The starting design was a nanobody set against a class E sortase from Actinomadura. It lay mostly across the target's strands, engaging them with all three CDR loops while CDR3 also reached a helix. Structures and outcomes here were all computed, with binding judged from scoring of predicted interfaces rather than measured.

Target sequence: MQLRQLLAGAAAGVLGWAGLAAPVDAAAAPALAASVTARPGPGARARQRVELIIPRLRLDGRVREGVSESNLKRGVGHYPGTARPGQVGNAVFLGHRTTGAAPFGDLEELTRDDPVVLVSGNRRYVYRVTGTKIILPGDRRVLAPVPMEPGRAATEGWVTLVTCYPRGFDSHRFVVFAHLDH

Starting nanobody: QVQLVESGGGLAKPGGSLRLSCVATGTIHRAIFMGWYRQAPGKDRELVAEITIGRNTNYADSVKGRFTISRDDAKNAVYLQMSDLKSEDTAVYYCNILDAYITSPSVDLYEYWGQGTRVTVSS

Co-folded model of the target and the binder:
């Protein structure tokens, strides 16, 4: 039931981020200035609304930034620090199977080549399912820029969808991988 | 066979209004996007507005606050209310629908385009 167990190791890094990110070049990294041309005016918001559409699951819903329990009760959360929609790298999303909105209740129904669509800004990004895997909580390879291959540099856009497994238990995670088609 | 039938284009004065309509004939299964693009002479086709199945809307910056998109799923129709028209809005406007067909082994995406309806804004 609690997806946050996969994230327990990641949650520990949250405090480190607050204290360490400010003095390290990672906080001043080019990623913060990545939107060099489309930067909004003074006082503008940093994030655009993201919508996740998965036709096979009849899912269409807002994605919230962060994987807090409150966000996951309301729907799909984006794992902080992972890629954004359309970017090279791995965009990781969590959703409950049975609790709250339960957006990933039927995640196992996804099959190879099923579309996973992300809408961000005025752009639609179509990903295609490449496979699935059952992992233990805490397997951080799921967060790698190429999913499950932490030593490999990403050259494509990936999406990774994560929920509890089996239904009614949180002893494992069911994971779906998709790569950017367009 | 699906066809998108556009109507509502024509001539307008600056500051005027037009309402574009697009209705799909044939079978649409689950339109996950409906939208409008435009192409002015000598320019690339650009997004004007789109509306998702979840009713989120996206607009080009040049039309925000002046144009409103809406959809009617019972009719498989999408509409563009154009207000405060400017000469820069002169273009051929194309309807676009992305349909998702769910089967047991696959989900297929079919993208449909209309033939275009001309909008001319001149004084």

Numbering runs sequentially along each chain, without an antibody scheme. The binder's CDR2 sat near target Glu51, Ile53 and Asp60, and its Glu50 formed a salt bridge with target Arg124. Binder Phe33 rested on target Val117 and Val119, while CDR3 covered target Pro55, Arg56 and Pro115. Every substitution below is in the binder and is compared with the baseline, the best design up to that point.

The first variant, p.Val107Gly, removed a CDR3 side chain that lay against target Pro55, Arg56 and Pro115. Predicted affinity was much lower, and no reliable pose emerged. Glycine offers no side chain and loosens the backbone, so the loop probably lost an anchor.

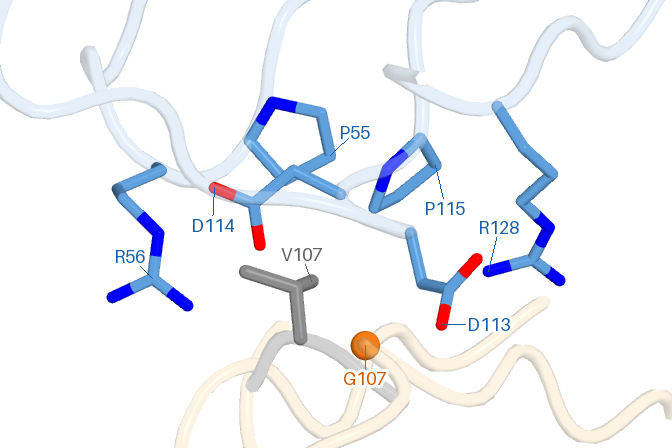
Position 107 in p.Val107Gly is shown near target Pro55, Arg56 and Pro115, with the old side chain gray, the new residue orange and target residues blue. Throughout, dashed lines are the polar contacts of just the one model drawn; the text goes by what most predictions agree on, which may be fewer bonds.

In CDR2, p.Ile53Phe replaced a residue resting on the target's own Ile53 and on Asp60. Predicted affinity rose sharply, and this became the baseline. The ring only grazed target Asp60, but binder Asn56 gained a hydrogen bond to that residue, and binder Arg30 and Ile32 engaged target Pro55. The benefit may have come from resettling the neighbouring loops.

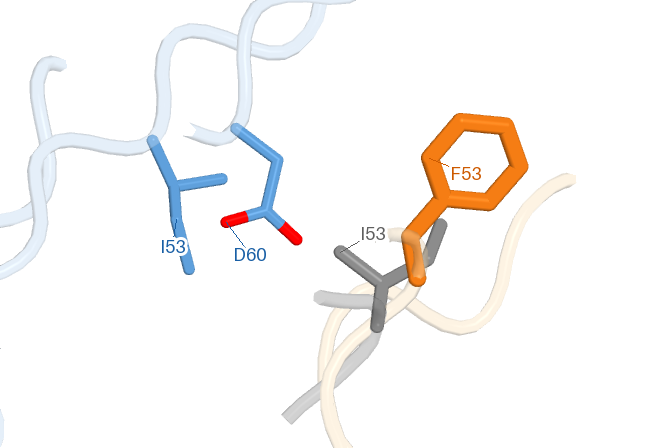
The p.Ile53Phe substitution is shown with target Ile53 and Asp60.

Next came p.Thr52Arg/p.Asp108Glu. Thr52 had hydrogen-bonded to target Glu51 and Asp60 and touched target Ile53, whereas Asp108 had no lasting contact. The pair gave a higher predicted affinity and was carried forward. Arg52 formed salt bridges with both acidic residues, although CDR1 lost some contacts, and Glu108 remained unengaged. Complementary charge is the likely explanation, but neither substitution was tested alone.

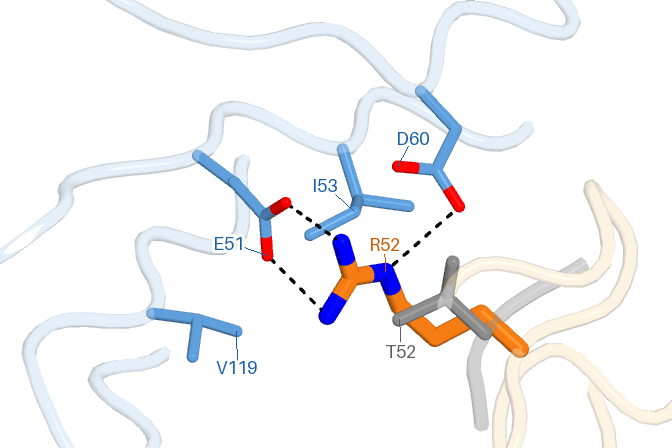
Target Glu51, Ile53 and Asp60 surround p.Thr52Arg.

The variant p.Ser104Pro/p.Val107Gly altered a serine whose backbone bonded to target Arg56, and the valine, which now touched target Arg56 and Pro115 and made a backbone hydrogen bond to target Arg128. Predicted affinity was lower. Gly107 kept that bond but lost the packing, and Pro104 only brushed target Arg56 and Thr111. New contacts from binder Ile32 and Ile102 apparently could not compensate.

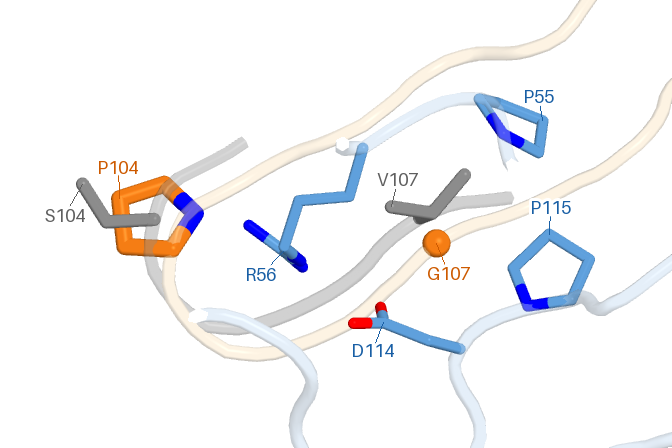
The p.Ser104Pro/p.Val107Gly pair is shown near target Arg56 and Pro115.

In p.Ile102Met/p.Ser106Pro, the isoleucine had leaned on target Pro55 and the serine had skimmed target Arg56 and Asp114. Predicted affinity was essentially unchanged, so the baseline stood. Met102 extended to target Arg56 and Arg58, and Pro106 met target Asp113 and Asp114, but binder Thr103 lost its backbone bond to target Arg56. Gains and losses may have cancelled.

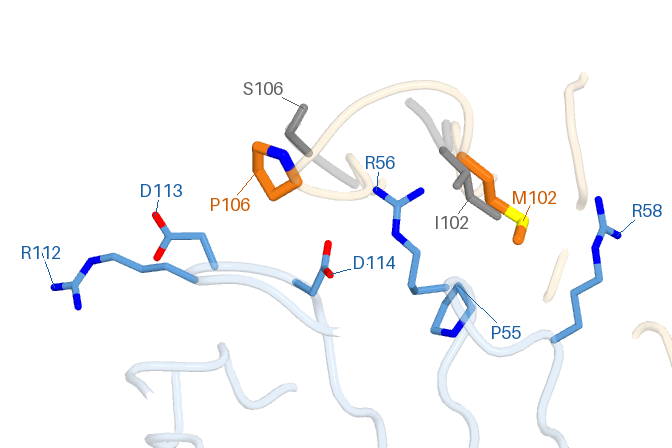
The p.Ile102Met/p.Ser106Pro pair appears with target Pro55, Arg56, Arg58, Asp113 and Asp114.

Applied alone to the current baseline, p.Val107Gly again removed the side chain touching target Arg56 and Pro115. The result was a far lower predicted affinity. The backbone bond to target Arg128 survived and CDR1 gained contacts, but binder Phe33, Leu47 and Asn58 each lost one. The valine seems to help seat the whole nanobody. The contacts do not explain why its removal cost less alongside Pro104.

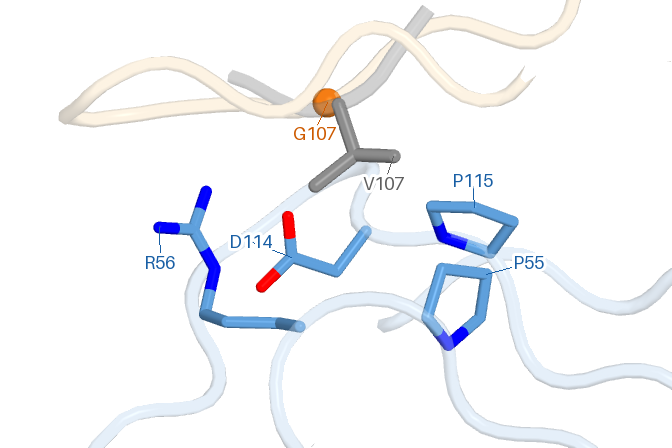
Target Pro55, Arg56 and Pro115 are drawn around p.Val107Gly.

A broader change was p.Ile32Thr/p.Arg52Asn/p.Asn58Val/p.Asn96Val. Ile32 had grazed target Pro55, and Arg52 had bridged target Glu51 and Asp60. Asn58 had hydrogen-bonded to target Gly121 and Asn122, and Asn96 to target Arg124. Predicted affinity fell steeply, and the model could not place the binder with confidence. Giving up several polar interactions together probably explains this, though no single substitution can be blamed.

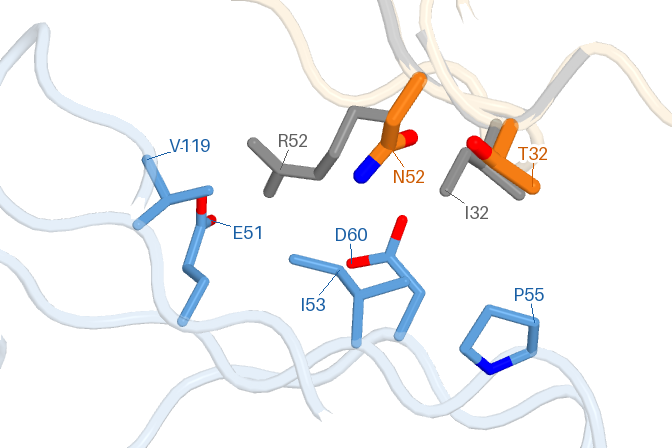
Laid onto the earlier design's pose, p.Ile32Thr and p.Arg52Asn are shown with target Glu51, Pro55 and Asp60.

With p.Thr103Leu, the residue replaced had bonded to target Arg56 through its backbone. Predicted affinity came out lower. Leu103 kept the bond and binder Pro105 gained backbone bonds to target Arg56 and Thr111, but binder Ile102 left target Pro55. Threonine may help shape the loop, since a side chain can matter without touching the target.

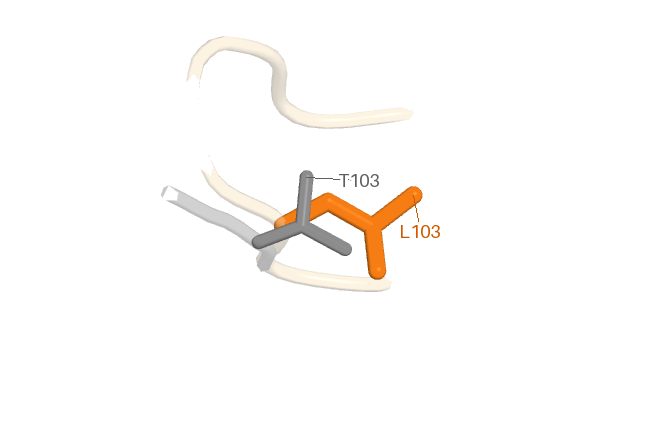
The p.Thr103Leu substitution is shown with no target residue close enough to draw.

The variant p.Asn58Leu/p.Leu109Ile changed the asparagine bonded to target Gly121 and Asn122, and a leucine lying on target Pro115 and Val126. Its predicted affinity was much lower. Leu58, which has no polar side-chain atoms, barely reached target Gly121. Ile109, branching closer to the backbone, kept target Pro115 but lost Val126. Either loss could have contributed.

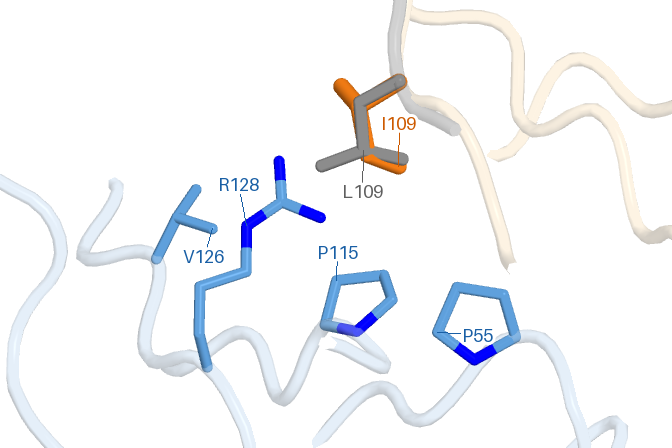
The p.Leu109Ile substitution is shown with target Pro115 and Val126.

In p.Arg52Phe/p.Thr103His/p.Ser104Arg/p.Leu109Met, the old residues had supplied the salt bridges to target Glu51 and Asp60, backbone bonds to target Arg56, and packing on target Pro115 and Val126. Again predicted affinity dropped a long way. Phe52 and Met109 touched additional target valines and His103 kept its bond, but Arg104 found no steady partner. Binder Phe33 lost target Val117 and Val119, and binder Asn58 lost target Gly121. A nonpolar ring between acidic groups, possibly crowding Phe33, may have been part of the cost.

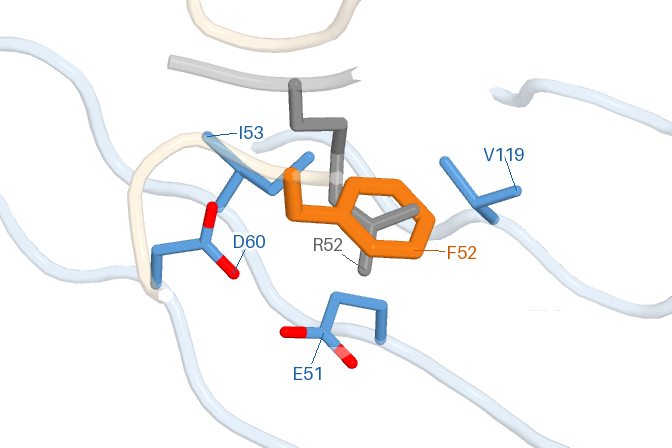
Target Glu51, Ile53, Asp60 and Val119 surround p.Arg52Phe.

The pair p.Asn58Ser/p.Ile102Thr shortened the residue bonded to target Gly121 and Asn122 and the one resting on target Pro55. This lowered predicted affinity. Ser58 held no steady contact, and Thr102 only skimmed target Pro55 and Arg56. Serine is polar but was probably too short, while threonine offered less nonpolar surface than isoleucine.

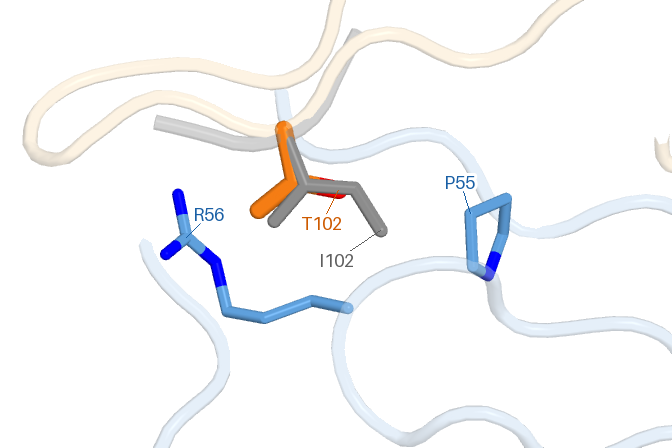
The p.Ile102Thr substitution is shown beside target Pro55 and Arg56.

Then came p.Arg30Asp/p.Arg52Pro/p.Gly54Pro/p.Pro105Val. Arg30 had lain against the like-charged target Arg58, and Arg52 had paired with target Glu51 and Asp60. Gly54 had grazed target Asp60, and Pro105 target Arg56 and Thr111. Predicted affinity was far lower, with no trustworthy pose. The closely spaced prolines may have distorted CDR2, masking any benefit from relieving the charge repulsion.

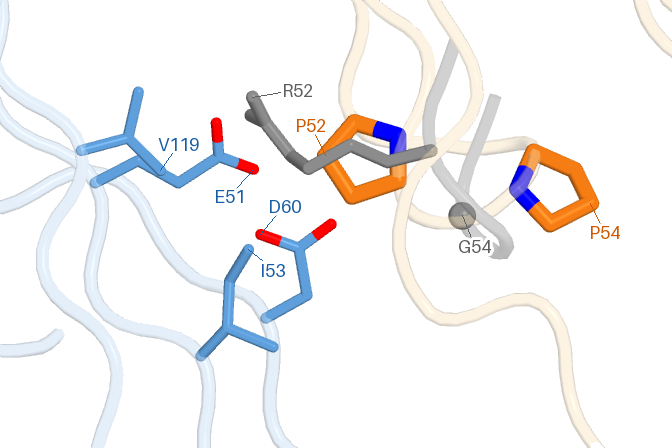
The p.Arg52Pro and p.Gly54Pro substitutions appear with target Glu51, Ile53 and Asp60.

The variant p.Thr103Leu/p.Ser106Gln replaced the threonine bonded to target Arg56 and the serine lightly touching target Arg56 and Asp114. A lower predicted affinity followed. Both new residues made only glancing contact, and binder Pro105 again gained backbone bonds to target Arg56 and Thr111. The resemblance to p.Thr103Leu alone suggests that glutamine added little.

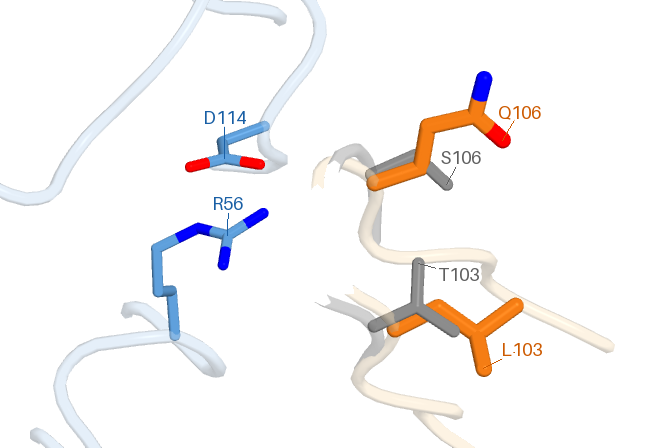
The p.Thr103Leu/p.Ser106Gln pair is shown near target Arg56 and Asp114.

In p.Pro105Tyr, an aromatic residue replaced a proline that just reached target Arg56 and Thr111. Predicted affinity stayed about level, and the baseline was kept. Tyrosine made the same faint contacts, suggesting that this side chain lies largely outside the interface.

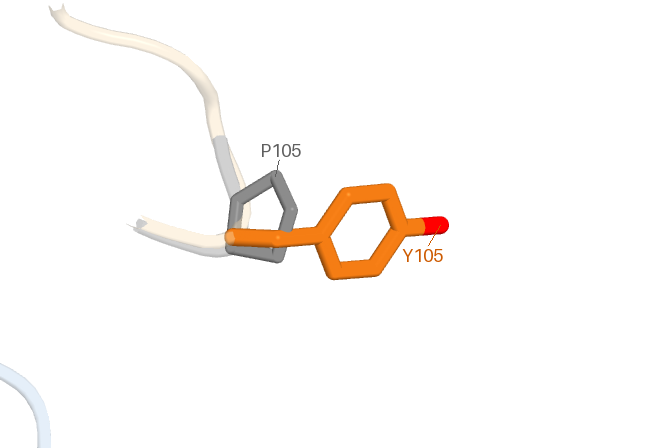
The p.Pro105Tyr substitution is shown with no target residue near enough to draw.

The variant p.Arg52Thr/p.Gly54Thr/p.Ser104Pro/p.Pro105Lys removed the arginine bridging target Glu51 and Asp60, the glycine grazing target Asp60, the serine bonded to target Arg56, and the proline brushing target Arg56 and Thr111. Predicted affinity was higher, making this the new baseline. Thr52 and Thr54 both hydrogen-bonded to target Asp60, while Pro104 and Lys105 barely met the target. Binder Ile32, Phe33 and Phe53 gained packing on target Pro55, Ile53 and Arg58, respectively. Small hydroxyl-bearing side chains may have satisfied the aspartate while letting the loops settle closer, although the substitutions were not separated.

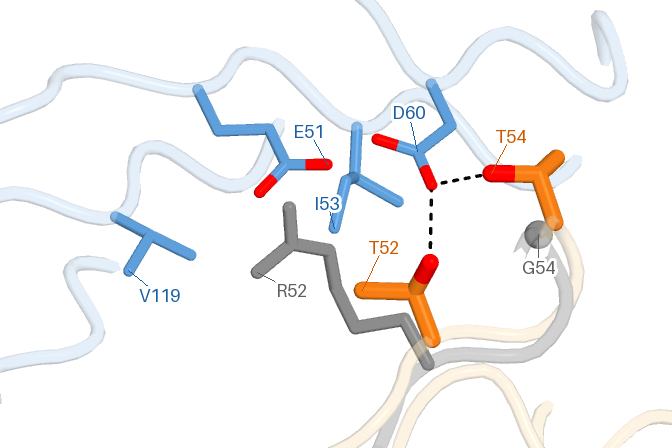
The p.Arg52Thr and p.Gly54Thr substitutions are shown with target Glu51, Ile53 and Asp60.

That variant was the best overall, with a confidently modelled interface and a much higher predicted affinity than the start. Because position 52 had returned to threonine, its net changes were p.Ile53Phe/p.Gly54Thr/p.Ser104Pro/p.Pro105Lys/p.Asp108Glu.

Final nanobody: QVQLVESGGGLAKPGGSLRLSCVATGTIHRAIFMGWYRQAPGKDRELVAEITFTRNTNYADSVKGRFTISRDDAKNAVYLQMSDLKSEDTAVYYCNILDAYITPKSVELYEYWGQGTRVTVSS

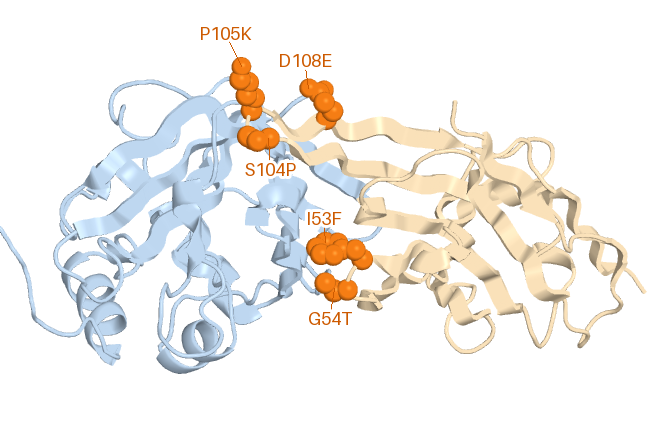
The final complex is shown with the target pale blue, the binder pale orange and the side chains that differ from the start as orange spheres.

Against this target, the predictions favor a binder with polar partners for target Glu51 and Asp60, either Arg52 or the Thr52 and Thr54 pair, supported by Asn56 and accompanied by an aromatic residue at binder position 53. They also favor nonpolar side chains on the target's prolines and valines: binder Val107 on Pro115, Leu109 on Pro115 and Val126, Ile102 on Pro55, and Phe33 on Val117 and Val119. The best design kept binder Asn58 bonded to the backbone of target Gly121, and binder Glu50, Asn96 and Glu111 around target Arg124. Binder position 105 appears tolerant. The clearest things to avoid are glycine at binder position 107 and leucine at 103. Replacing Asn58, or putting proline or phenylalanine at 52, also went with lower predicted affinity, though only in combination with other substitutions.